The surface covered by the binder consisted of several β-strands and their adjoining loops, where hydrophobic and aromatic side chains lay among acidic ones. It belonged to an Immunity protein 40 domain-containing protein from Bacteroidales, and the binder was a 122-residue nanobody, numbered here sequentially along its chain. All structures were computed, and changes in binding reflect how a predictive model judged each interface, with nothing measured.

Target sequence: MLTGFIASLCLSSKKSKSDRTLKSVSLELLGVNGFAYPRKEALKIANRYFNSNKSILGGDVYKLVNGRIESTSDSWYCDRKVSESSYDYVVRSYHIAYDYIRDYPDKANTFFSIVIEQIEDEI

Starting nanobody: QVQLQESGGGLVQAGGSLRLSCAASGNIYRIYSMGWYRQAPGKEREFVASISSGGSTDYADSVKGRFTISRDNAKNTVYLQMNSLKPEDTAVYYCAVRAVGRSSGGLARRYWGQGTQVTVSS

The starting nanobody, which had no reliable predicted placement on the target, served as the first baseline. Against it, S33G+R98L ranked higher. A defined complex emerged, with Leu98 of CDR3 resting on the target's Leu57 and Glu117, while Gly33 of CDR1 made no consistent contact. Leucine plausibly suited a hydrophobic neighbour better than arginine had, although neither replacement was tested alone. The mutant became the baseline.

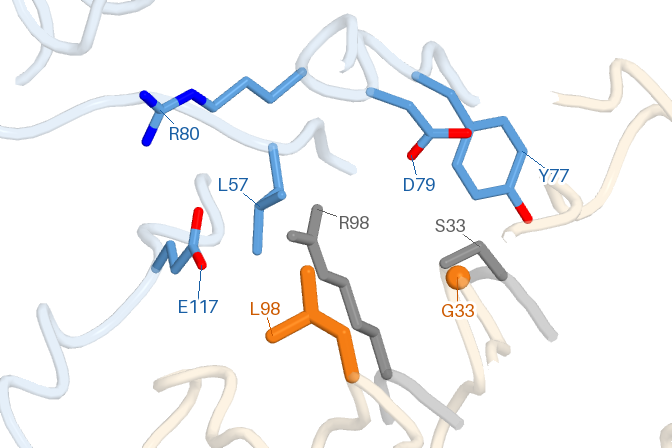
R98L and S33G near target Leu57, Tyr77, Asp79 and Glu117, with old side chains in gray, new ones in orange and target residues in blue. Dashes in these pictures mark polar contacts in a single prediction; the text counts only contacts that most of the models share.

The CDR2 mutant S52T+D58F gave a predicted loss. Ser52 had lain against the target's Asp79, and Asp58 against its Val82. The mutant could not be placed with confidence, leaving it unclear whether the added methyl group or the aromatic ring was responsible.

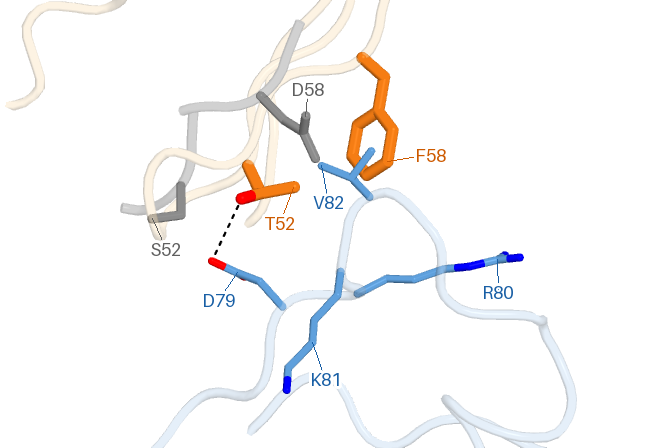
S52T and D58F beside target Asp79, Arg80, Lys81 and Val82.

R110K also came out behind in the prediction. Arg110 of CDR3 had formed a salt bridge with the target's Glu117, and with lysine no dependable pose remained. Since the charge was conserved, this arrangement may have relied on arginine's reach or its broader hydrogen-bonding group.

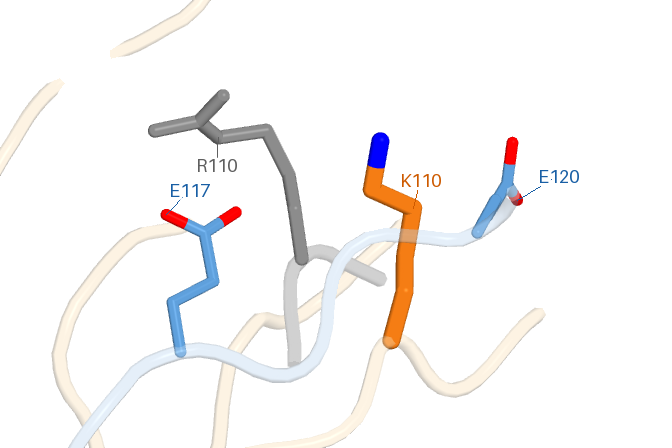
R110K with target Glu117 and Glu120.

With Y32R+D58S, the modelled interaction got weaker, and the complex was again poorly defined. The binder's Tyr32 had packed against target Leu57, Tyr77 and Val115, a largely nonpolar patch probably ill suited to arginine. The simultaneous change at Asp58, beside target Val82, may also have contributed.

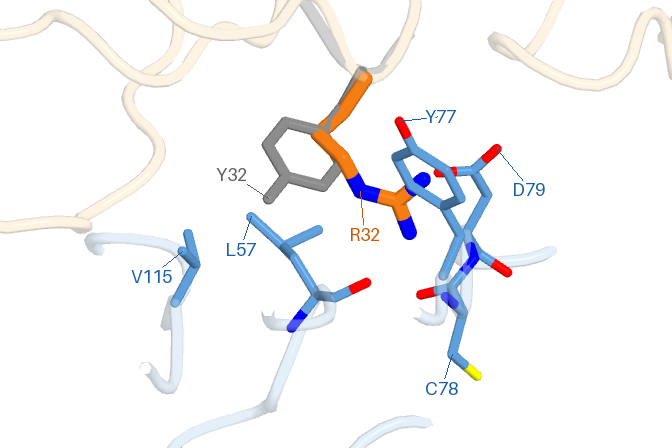
Y32R, overlaid on the baseline pose, among target Leu57, Tyr77 and Val115.

L98W+R102N ranked far lower. In CDR3, Leu98 had contacted target Leu57 and Glu117, and Arg102 had made a main-chain hydrogen bond with target Asn33. No credible pose survived. Tryptophan may have been too large for the leucine's site, while asparagine could in principle have kept the backbone bond.

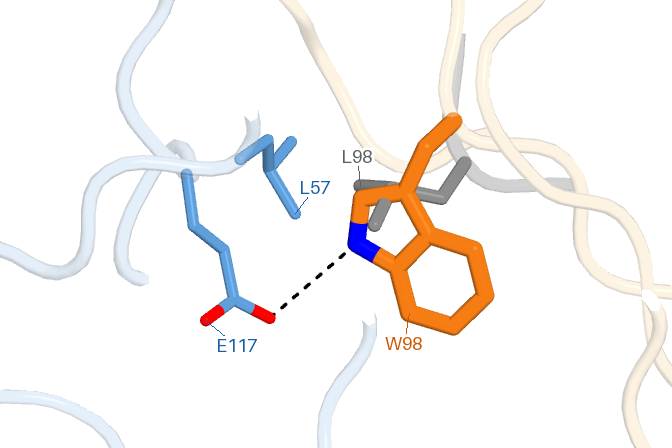
L98W next to target Leu57 and Glu117.

A large predicted loss followed Y32P+R102E+L107N. This mutant removed the Tyr32 ring, reversed the charge at binder position 102 near an acidic surface, and made polar the leucine that had covered target Ile116 and Gln118. Any of these could explain why its placement became uncertain.

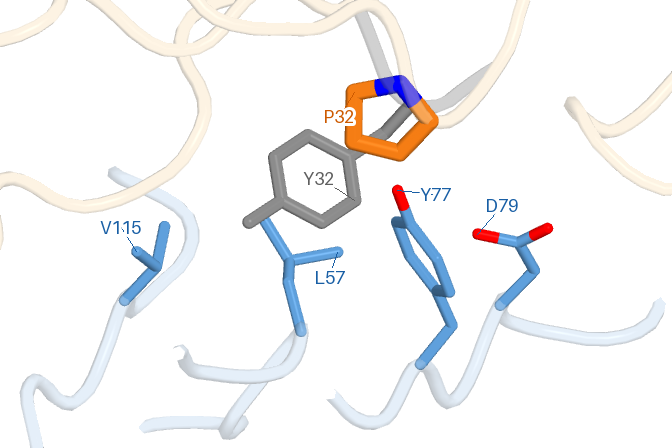
Y32P, overlaid on the baseline pose, with target Leu57, Tyr77 and Val115.

S52T+G101L+A108G+R110K came out ahead in the prediction and was carried forward. The nanobody shifted, so that Thr52 met target Tyr77 instead of Asp79, and Lys110 paired with Asp79 where arginine had paired with Glu117. Gly108 kept the main-chain bonds to target Ile116 and Gln118, Gly106 added one to Ile116, and Leu101 found no steady partner. Tyr32 took over from Tyr29 in hydrogen bonding to target Asp60, while the binder's Tyr32 and Asp58 left target Leu57 and Val82, respectively. S52T and R110K had both appeared in lower-ranked mutants, which suggested that their value depended on the accompanying replacements and the new pose.

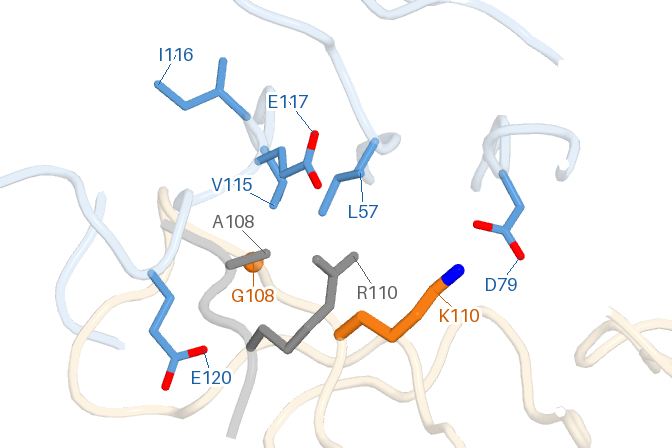
A108G and R110K with target Asp79, Val115, Ile116 and Glu117.

The modelled interaction became much stronger with G33V+S103N+R109N, which became the next baseline. Val33 packed on target Tyr77 and Asp79, where glycine had offered no side chain. In CDR1, Arg30 also gained a hydrogen bond to target Ser71, and Tyr32 settled against Asp60 and Ser75. Other contacts faded: Asn103 only grazed target Asn33, whose backbone serine had bonded, Asn109 gave up arginine's salt bridge to Glu120, and framework Phe47 left Val82. The new CDR1 packing was a plausible, though not isolated, source of the gain.

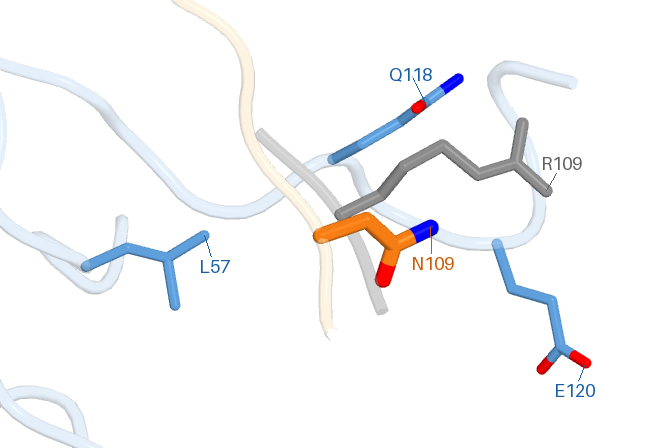
R109N near target Leu57, Gln118 and Glu120.

R30I+L107W+N109Q fell far behind in the prediction and had no trustworthy pose. Isoleucine could reproduce neither Arg30's salt bridge to target Asp60 nor its hydrogen bond to Ser71, and tryptophan may have crowded Leu107's site on target Ile116 and Gln118. Asn109 had made only glancing contacts.

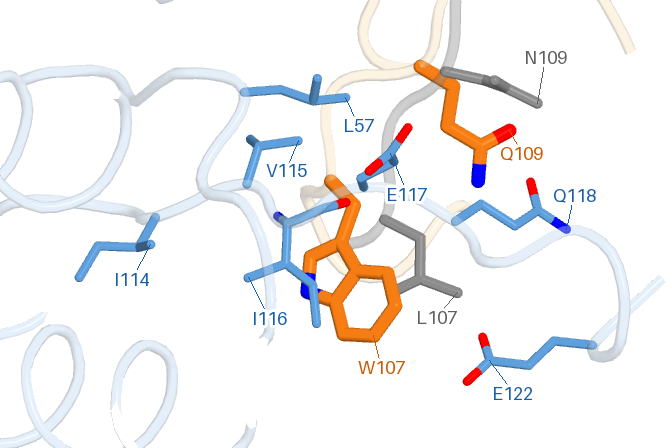
L107W and N109Q, overlaid on the baseline pose, with target Leu57, Ile116 and Gln118.

Y29F+N109R ranked much lower, although a complex was still modelled. Phe29 stayed on target Val32 but, lacking the hydroxyl, lost the hydrogen bond to Tyr62 as well as the packing there. Binder Tyr32 also left target Gly58, and Gly105 lost its backbone bond to target Asn33. Arg109 restored the salt bridge with target Glu120, which evidently did not suffice.

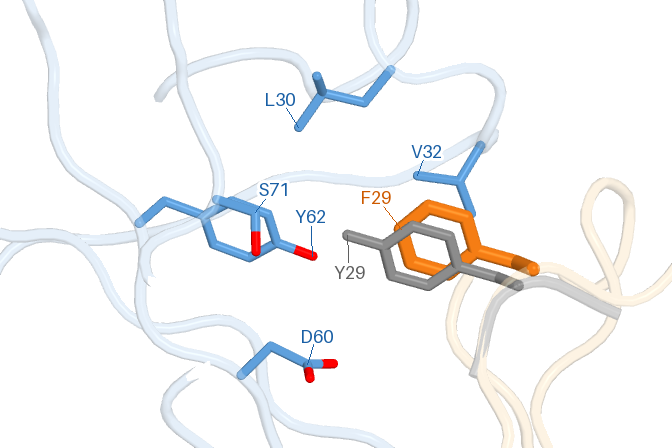
Y29F among target Val32, Asp60 and Tyr62.

For R30V+G108K, the predicted loss was large, and no firm placement remained. Valine removed Arg30's polar links to target Asp60 and Ser71. Lysine put a long side chain where the binder's backbone ran against target Ile116 and Gln118, a position that had accepted alanine and glycine and perhaps had room for little more.

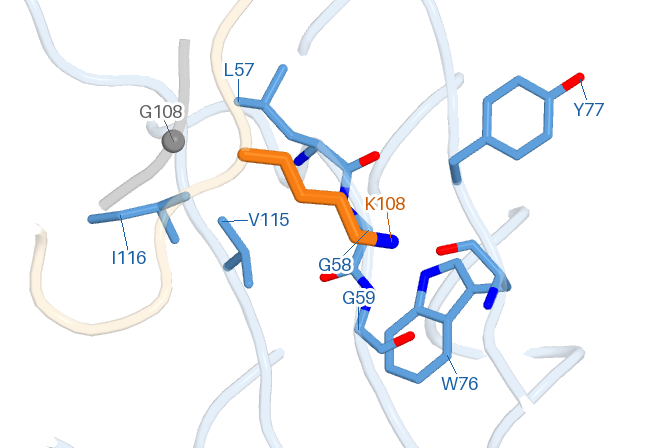
G108K, overlaid on the baseline pose, near target Leu57, Val115 and Ile116.

V100S yielded a predicted gain and was retained. Like valine, serine contacted target Val115, and the new interactions arose further along CDR3. Arg102 packed on target Gly31 and hydrogen bonded to its backbone, while Asn103 bonded to the backbone of target Asn33. The smaller, unbranched residue may have let the loop settle more closely.

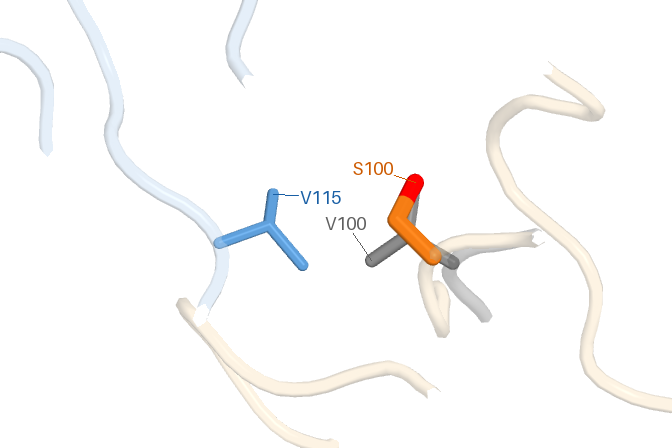
V100S against target Val115.

R30G+Y111G made the modelled interaction far weaker and left the pose unresolved. Tyr111 of CDR3 had merely brushed target Gln118, so the loss of Arg30's contacts with Asp60 and Ser71 seemed the likelier cause. Introducing glycines could also have loosened both loops.

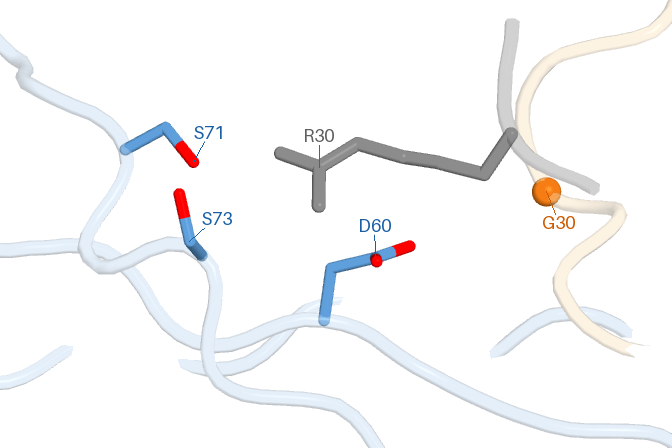
R30G, overlaid on the baseline pose, with target Asp60, Ser71 and Ser73.

G106S+G108R+K110S came out well behind in the prediction, without a convincing complex. Both glycines had bonded through their backbone to the target's Ile116–Gln118 strand, an approach that side chains might obstruct. Serine also removed Lys110's salt bridge to target Asp79 and was probably too short to reach the backbone of Arg80.

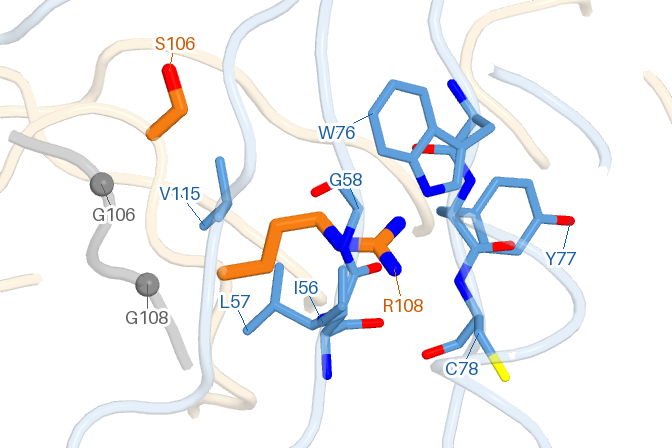
G108R and G106S, overlaid on the baseline pose, near target Leu57, Tyr77 and Val115.

V33L+G108N+Y111K likewise ranked far lower and could not be reliably placed. Leucine may have overfilled Val33's site on target Tyr77 and Asp79, and asparagine again enlarged binder position 108 beside the target strand. The slight contact of Tyr111 with target Gln118 explained little.

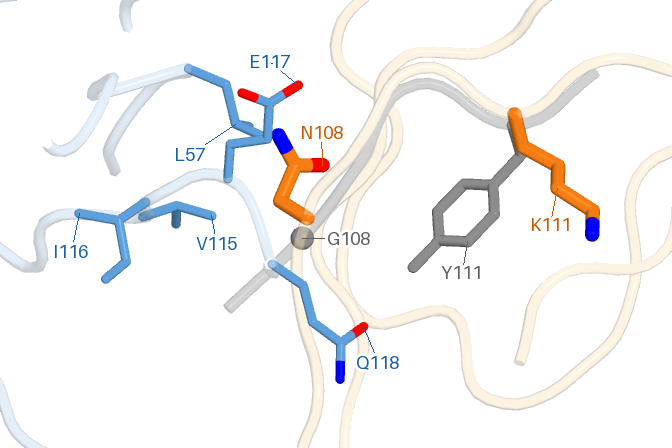
G108N and Y111K, overlaid on the baseline pose, with target Val115, Ile116, Glu117 and Gln118.

The best design overall was therefore the baseline established by V100S. It carried S33V+S52T+R98L+V100S+G101L+S103N+A108G+R109N+R110K, had a confidently predicted interface, and ranked far above the starting nanobody.

Final nanobody: QVQLQESGGGLVQAGGSLRLSCAASGNIYRIYVMGWYRQAPGKEREFVASITSGGSTDYADSVKGRFTISRDNAKNTVYLQMNSLKPEDTAVYYCAVLASLRNSGGLGNKYWGQGTQVTVSS

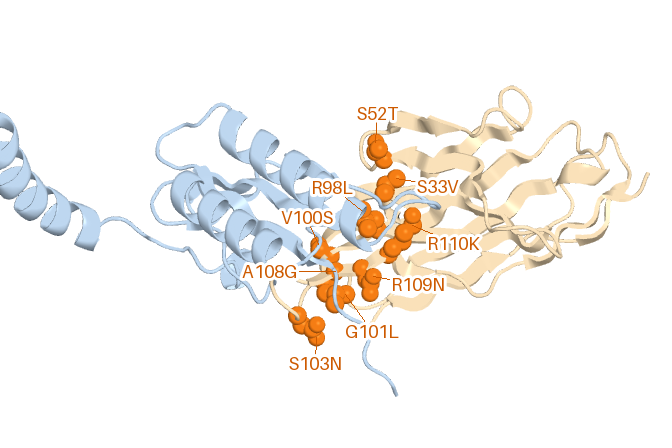
The final complex, with the target in pale blue, the binder in pale orange and side chains that differ from the start as orange spheres.

Taken together, the predictions favored a CDR3 whose backbone could pair with the target, through Gly106 and Gly108 at the Ile116–Gln118 strand and through Arg102, Asn103 and Gly105 at the loop around Asn33. A small serine at binder position 100 appeared to assist this fit. The target's Leu57 and Tyr77 were covered by the Tyr32 ring and moderately sized side chains at binder positions 33, 52 and 98, while Leu107 lay over Ile116 and Gln118. Positive charge was favored at binder positions 30 and 110, opposite target Asp60 and Asp79, as were the hydroxyls of Tyr29 and Tyr32, directed at target Tyr62 and Asp60.

The predictions argued against removing Arg30, replacing either tyrosine, adding bulk at binder positions 33, 98 or 107, and exceeding the size of alanine at 108, although each warning came from mutants with several replacements. A salt bridge to target Glu120 appeared dispensable. What the models favored on this surface was close backbone pairing, supported by compact packing and well-placed positive charges.